# Nanobody design against an IrrE N-terminal-like domain-containing protein

The target is an IrrE N-terminal-like domain-containing protein from a Clostridiales bacterium.

Target sequence: MTVLAEMYETAYLNDIVVDCVKLHKTASLSLMDDDGDCFIALDPYRLGSEQNEVLQIAHELGHCMTGSFYNRYSSLNCISQKEYRADKWAVHKLIPFSELQRAFSEGVVDRWELAERFAVTEAFMETALHVYRREGLLRD

Starting nanobody, numbered sequentially along the chain: QVQLVESGGGLVRTGGSLRLSCAASGSFLSSHNVKWYRQAPGLQREWIATIFYNGSTIYASSVEGRFTGSRENEETVYLYLNNLEPEDTAVYYCEVRDVYDRRTYWGQGTQVTVSS

Structure prediction before any mutation:
């Protein structure tokens, strides 16, 4: 099963609705209703690639699976914390720490090599390394 | 057919704690998300928590920080109610949406009463 298919399966198994719609300023978004049901919107014209589609879905699933939602009145600190929680979920899903350690033991250590190994962008790999350092699992 | 059984409700003083259980036969719950709702007299049923099959949890703002959901075994999902207030008085229900048979299952409910 591809990673992309795995992301859609995760949404389905968790009763999370994913719709393709035109979005004004972003490639994806998520929201939660008063019954705790989560909805993800993807803009197919802004996704650009299968790789980015995986990363966008994983990020929005992170919001859904951690309840990390905010609104226009939220403080910048609150927004940052909620976004970090969503990113952490996506990182744990796409780059499990045990797989990252295995890559290190095989000599894959540069960010571009790691990004290629995990089929993610270098930016996402940088986020992943930040998450694991903040969790105390990695040192500089 | 799946039957859900809630238990653990009761009468408790303000500030008290209770542990609610949602149980089903076998390992049914280990592969399904469990949602908790409550319904106070004269009010609509209110979602309060989701315990995902992988152990992740989310909460409504009205209970976040006071209630904790957990999976401690394959047959039962728990909801720990802490720092209870009279406004938490309600019948508490668990709900499961079964993706295999496309049905939503509810328990019969367990009464929680918080006295002053």

All structures and outcomes here are computed predictions, not measurements.

## His32 to Asn and Thr57 to Ala

His32 to Asn in CDR1, with Thr57 to Ala in CDR2, is likely an improvement. Position 32 has no stable contact with the target before or after, and Ala57 gives up threonine's faint touch on target Thr66. The contacts do not explain the gain, and neither edit can be credited alone. Both carry forward.

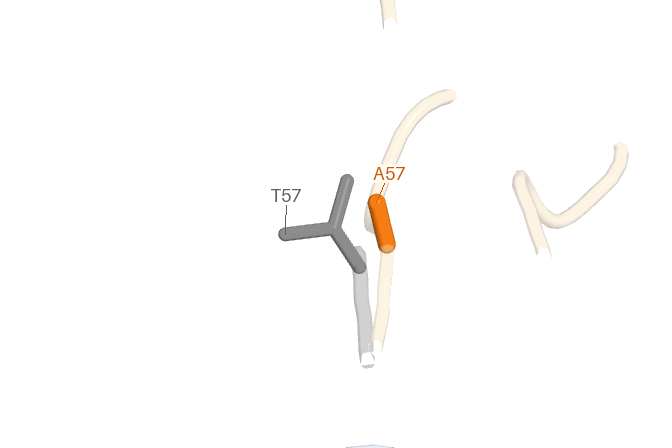
Thr57 to Ala, with no target residue near enough to draw; close-ups show old side chains in gray, new ones in orange and target residues in blue. Throughout, dashed lines are the polar contacts of just the one model drawn; the description keeps to bonds found in a majority of the models.

## Tyr53 to Phe

The variant with Tyr53 to Phe in CDR2 behaves as an improved binder in the prediction. Tyrosine only grazes the target's helical Leu13 and Asn14, whereas phenylalanine rests against both. Removing the hydroxyl plausibly lets the ring settle beside the nonpolar leucine. Phe53 joins the best design so far.

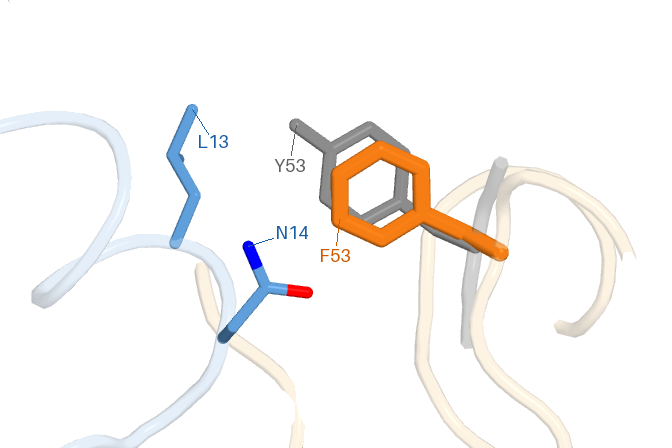
Tyr53 to Phe beside target Leu13 and Asn14.

## Phe53 to Thr and Arg102 to Phe

With Phe53 to Thr and, in CDR3, Arg102 to Phe, the variant looks like a far worse predicted binder than the best design so far. It cannot be placed reliably on the target. Threonine may be too short to cover target Leu13 and Asn14. Arg102 lies against target Tyr12 and forms a salt bridge with target Asp15, a charge pairing phenylalanine cannot make. Either edit could be responsible, and both are dropped.

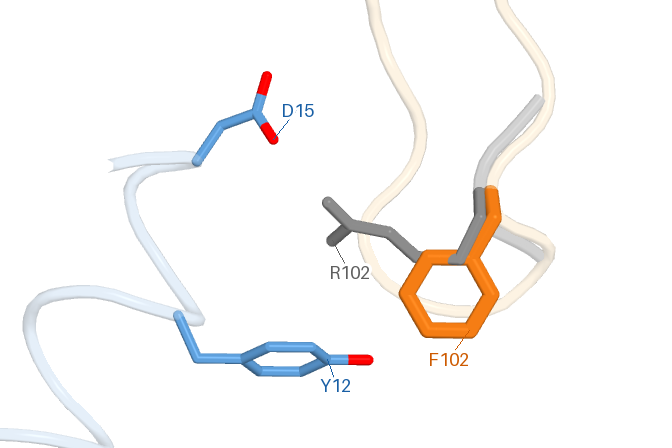
Arg102 to Phe, overlaid on the earlier design's pose, near target Tyr12 and Asp15.

## Phe53 to Tyr and Ile58 to Val

Combining Phe53 to Tyr with Ile58 to Val in CDR2 seems to hurt predicted binding badly. The restored tyrosine leaves target Leu13 and Asn14 for target Met65. Valine, one carbon smaller than isoleucine, holds target Met32 and Gly67 but loses Thr66. Undoing an earlier gain while thinning a second contact may account for the drop. Neither edit is kept.

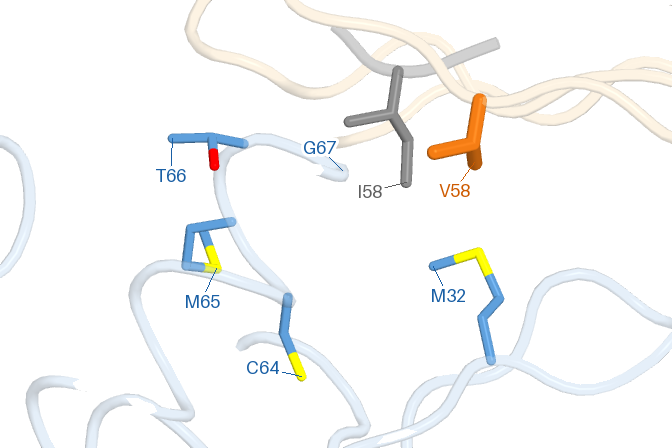
Ile58 to Val near target Met32, Met65, Thr66 and Gly67.

## Phe28 to Ile and Val99 to Ile

Against the best design so far, the variant with Phe28 to Ile in CDR1 and Val99 to Ile in CDR3 loses heavily on predicted affinity. Its binding position is uncertain. Val99 sits against target Leu13, while Phe28 has no lasting target contact, though it might support its own loop. This trial cannot separate the edits, and both are discarded.

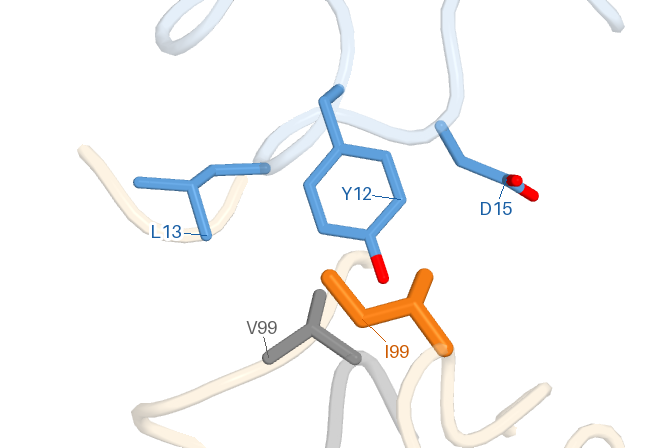
Val99 to Ile near target Tyr12, Leu13 and Asp15.

## Asn33 to Asp and Lys35 to Asn

Asn33 to Asp with Lys35 to Asn, both in CDR1, is likely a major setback. No dependable complex emerges. In the best design so far, Asn33 hydrogen-bonds to target Asn14, while Lys35 bonds to the backbone of target Asp35 and forms a salt bridge with target Asp37. Adding a negative charge and removing a positive one probably suits this acidic surface poorly. Both original residues stay.

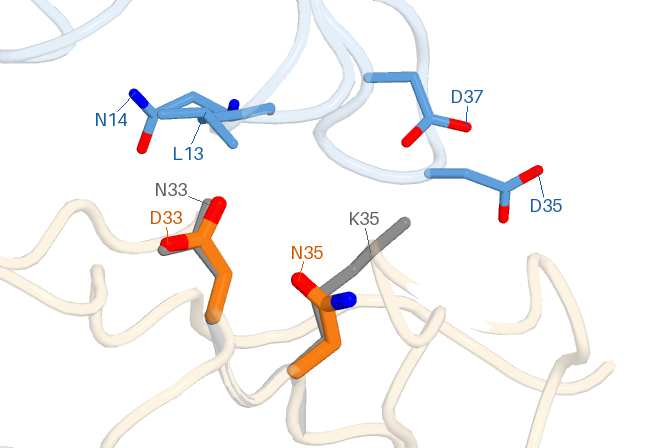
Asn33 to Asp and Lys35 to Asn, overlaid on the earlier pose, near target Leu13, Asn14, Asp35 and Asp37.

## Asn33 to Glu and Thr50 to Ser

The variant with Asn33 to Glu and, in CDR2, Thr50 to Ser is modelled as a severely compromised binder. Its placement is again unreliable. Thr50 only brushes target Gly36, so the likelier cause is the longer, negative glutamate replacing the hydrogen-bond partner of target Asn14. The pairing leaves that unproven, and neither edit carries forward.

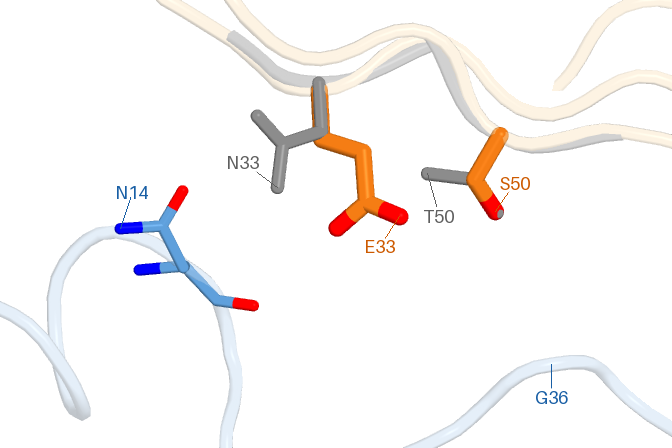
Asn33 to Glu and Thr50 to Ser, overlaid on the earlier pose, near target Asn14 and Gly36.

## Thr50 to His and Val99 to Ile

With Thr50 to His and Val99 to Ile, predicted binding looks much worse than for the best design so far. His50 gains a hydrogen bond to the backbone of target Gly36, Ile99 reaches target Tyr12 as well as Leu13, and binder Phe52 meets target Asn14. However, Asn33 loses its bond to that same Asn14, and binder Arg97 and Arg102 stop packing against target Asp15 and Tyr12, respectively. The new contacts apparently displace more valuable ones. Both edits are dropped.

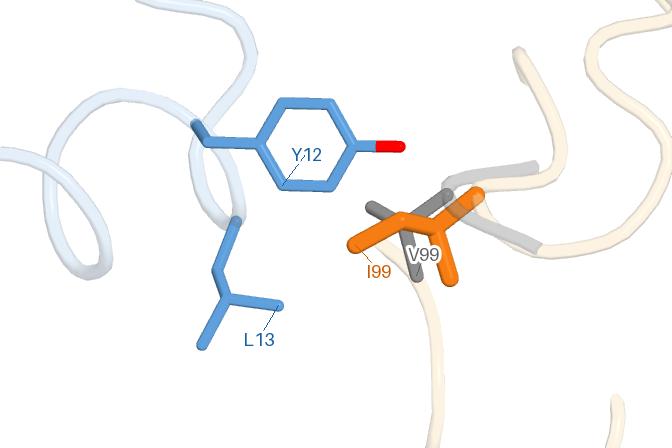
Val99 to Ile beside target Tyr12 and Leu13.

## Phe53 to Met and Arg103 to Lys

Phe53 to Met, together with Arg103 to Lys in CDR3, seems to help predicted binding. Methionine keeps the nonpolar contact with target Leu13 but not the one with Asn14, and position 103 has no stable target contact either way. Binder Arg97 trades packing against target Asp15 for a salt bridge with target Asp37, one also seen in the starting design. That bridge may contribute, though neither edit is isolated. Both enter the best design so far.

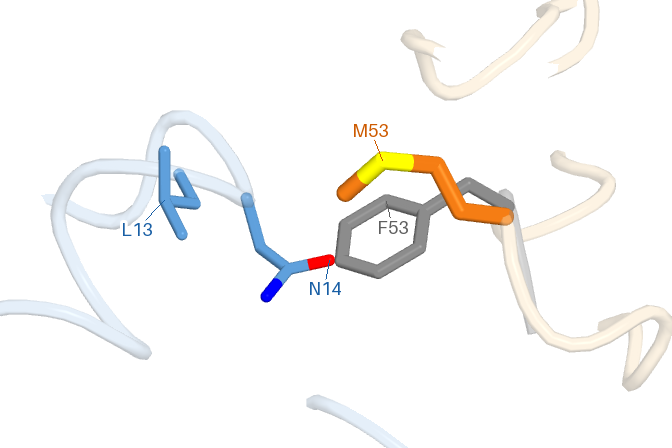
Phe53 to Met beside target Leu13 and Asn14.

## Lys35 to Gln and Met53 to Ile

Against the best design so far, the variant with Lys35 to Gln and Met53 to Ile loses by a wide margin on predicted affinity. It has no trustworthy bound position. Neutral glutamine cannot replace the salt bridge to target Asp37, and branched isoleucine may fit target Leu13 less well than flexible methionine. Both trials that remove Lys35 fare badly, but each includes a second edit. Lys35 and Met53 stay.

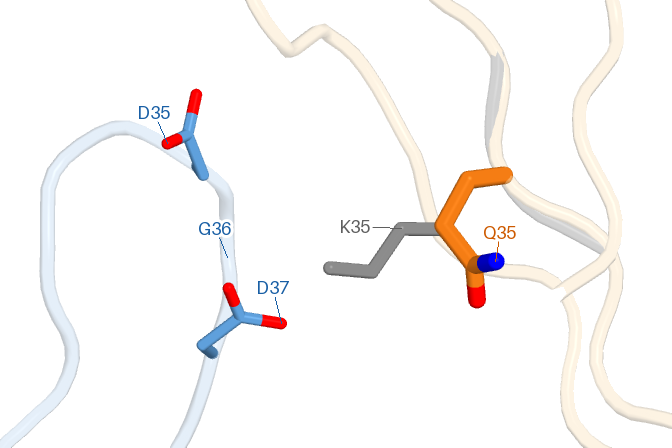
Lys35 to Gln, overlaid on the earlier pose, near target Asp35, Gly36 and Asp37.

## Val99 to Tyr

Val99 to Tyr is likely a large setback. Tyrosine keeps the contact with target Leu13 and adds target Tyr12, so lost contacts do not explain the result. The ring may be too bulky or its hydroxyl poorly accommodated. Valine stays.

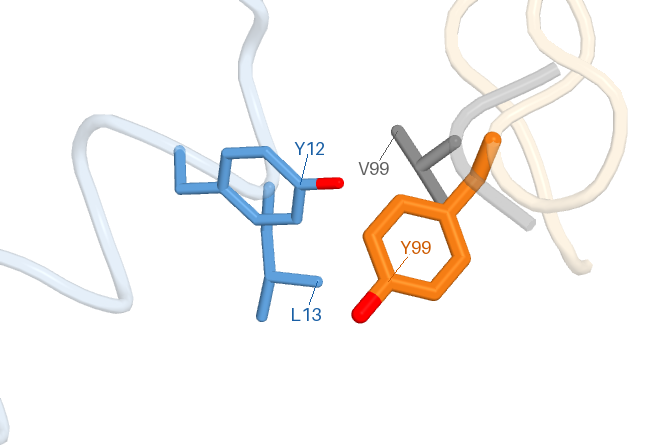
Val99 to Tyr beside target Tyr12 and Leu13.

## Val99 to Ile

The variant with Val99 to Ile alone is predicted to bind about as well as the best design so far. Isoleucine rests against target Leu13 as valine does, although binder Arg97 loses its salt bridge with target Asp37. This suggests that the earlier losses involving Ile99 depend on the partner edits or the earlier background. With no gain, the edit is not adopted.

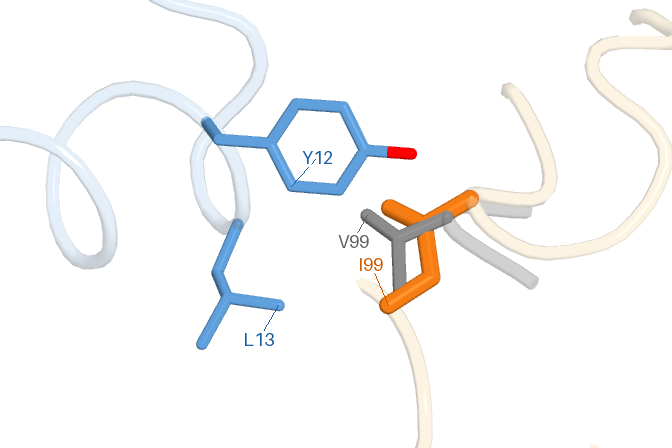
Val99 to Ile near target Tyr12 and Leu13.

## Ser56 to Arg

The variant with Ser56 to Arg in CDR2 looks like a much weaker predicted binder than the best design so far. It cannot be positioned with confidence. Serine just skims target Met65, and a long, charged side chain may be hard to fit beside that nonpolar residue. Ser56 stays.

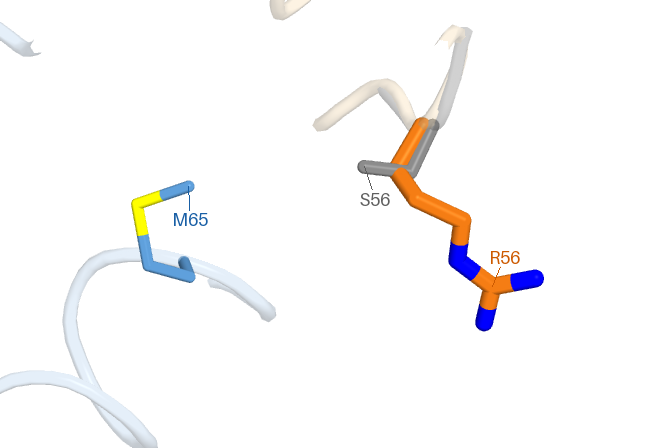
Ser56 to Arg, overlaid on the earlier pose, near target Met65.

## Ile58 to Val

On its own, Ile58 to Val seems to hurt predicted binding. Valine keeps target Thr66 and Gly67 but loses Met32. The earlier Val58 variant loses Thr66 instead, suggesting that the shorter side chain cannot span all three. Isoleucine stays.

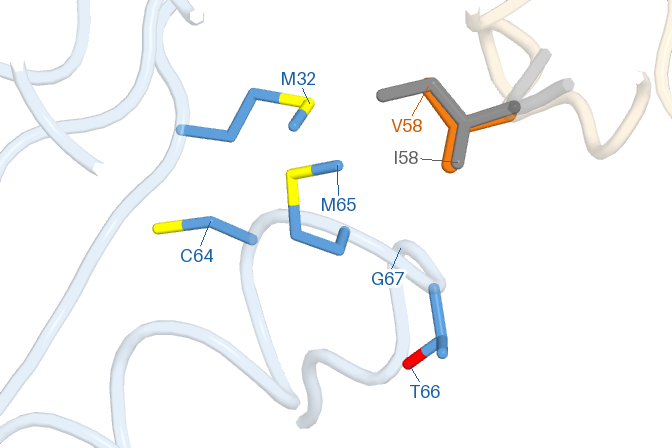
Ile58 to Val near target Met32, Thr66 and Gly67.

## Phe52 to Trp and Val99 to Leu

Against the best design so far, the variant with Phe52 to Trp in CDR2 and Val99 to Leu roughly ties on predicted affinity. Tryptophan keeps the contact with target Met65, adds a hydrogen bond to its backbone and reaches target Asn14. Leu99, like valine, meets target Leu13. The extra contacts bring no net gain, and the two edits could be offsetting each other. Neither is adopted.

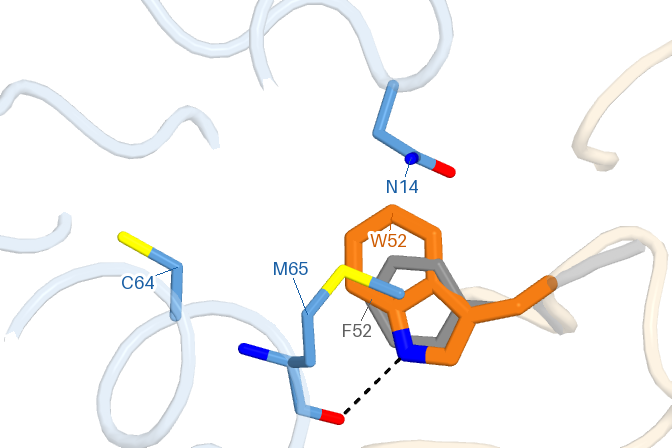
Phe52 to Trp near target Asn14, Cys64 and Met65.

## Asn33 to Tyr

Asn33 to Tyr is likely a severe setback. No reliable complex is predicted. A large ring replaces the small amide that bonds to target Asn14, probably breaking the bond and crowding the site. This single edit shows that position 33 is sensitive even without an added charge. Asn33 stays.

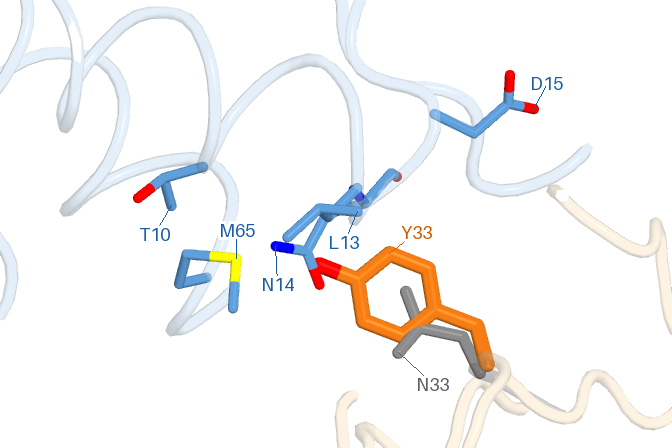
Asn33 to Tyr, overlaid on the earlier pose, near target Leu13, Asn14, Asp15 and Met65.

## The final design

The overall best design carries His32 to Asn, Tyr53 to Met, Thr57 to Ala and Arg103 to Lys. It is predicted to bind far better than the starting nanobody, and its interface is modelled with confidence.

Final sequence: QVQLVESGGGLVRTGGSLRLSCAASGSFLSSNNVKWYRQAPGLQREWIATIFMNGSAIYASSVEGRFTGSRENEETVYLYLNNLEPEDTAVYYCEVRDVYDRKTYWGQGTQVTVSS

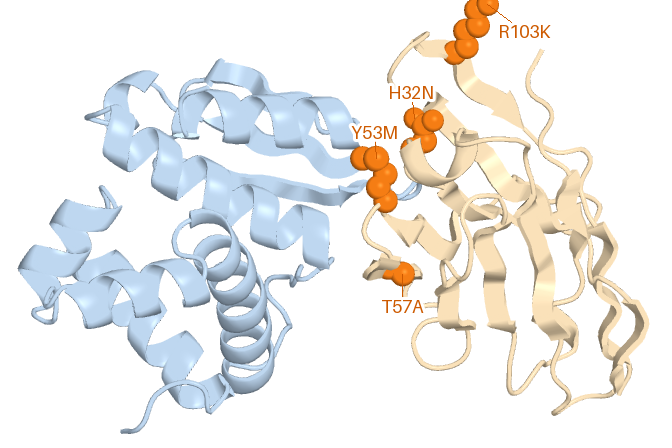
The whole final complex, with the target in pale blue, the binder in pale orange and side chains that differ from the start as orange spheres.

## What the predictions favor

The predictions favor positive side chains facing the target's aspartates. Binder Lys35 engages target Asp37 and the Asp35 backbone, Arg97 pairs with target Asp15 and Asp37, and Arg102 pairs with target Asp15 while lying against Tyr12. Evidence for keeping Lys35 and Arg102 comes from paired edits, and Arg97 is never varied. Binder position 33 favors asparagine's small, neutral amide opposite target Asn14.

Nonpolar side chains of suitable size complete the interface. Target Leu13 is best met by methionine or phenylalanine at binder position 53 and a modest aliphatic residue, such as valine, at 99. Binder Ile58 spans target Met32, Thr66 and Gly67, Phe52 covers target Met65, and the untested framework residue Trp47 lies against target Asp35 and Gly36.

The predictions argue against tyrosine at binder positions 33, 53 or 99, arginine at 56 and valine at 58. Less directly, they disfavor acidic residues at 33, histidine at 50 and loss of the positive charge at 35 or 102. They favor preserving this network over enlarging side chains for extra contacts.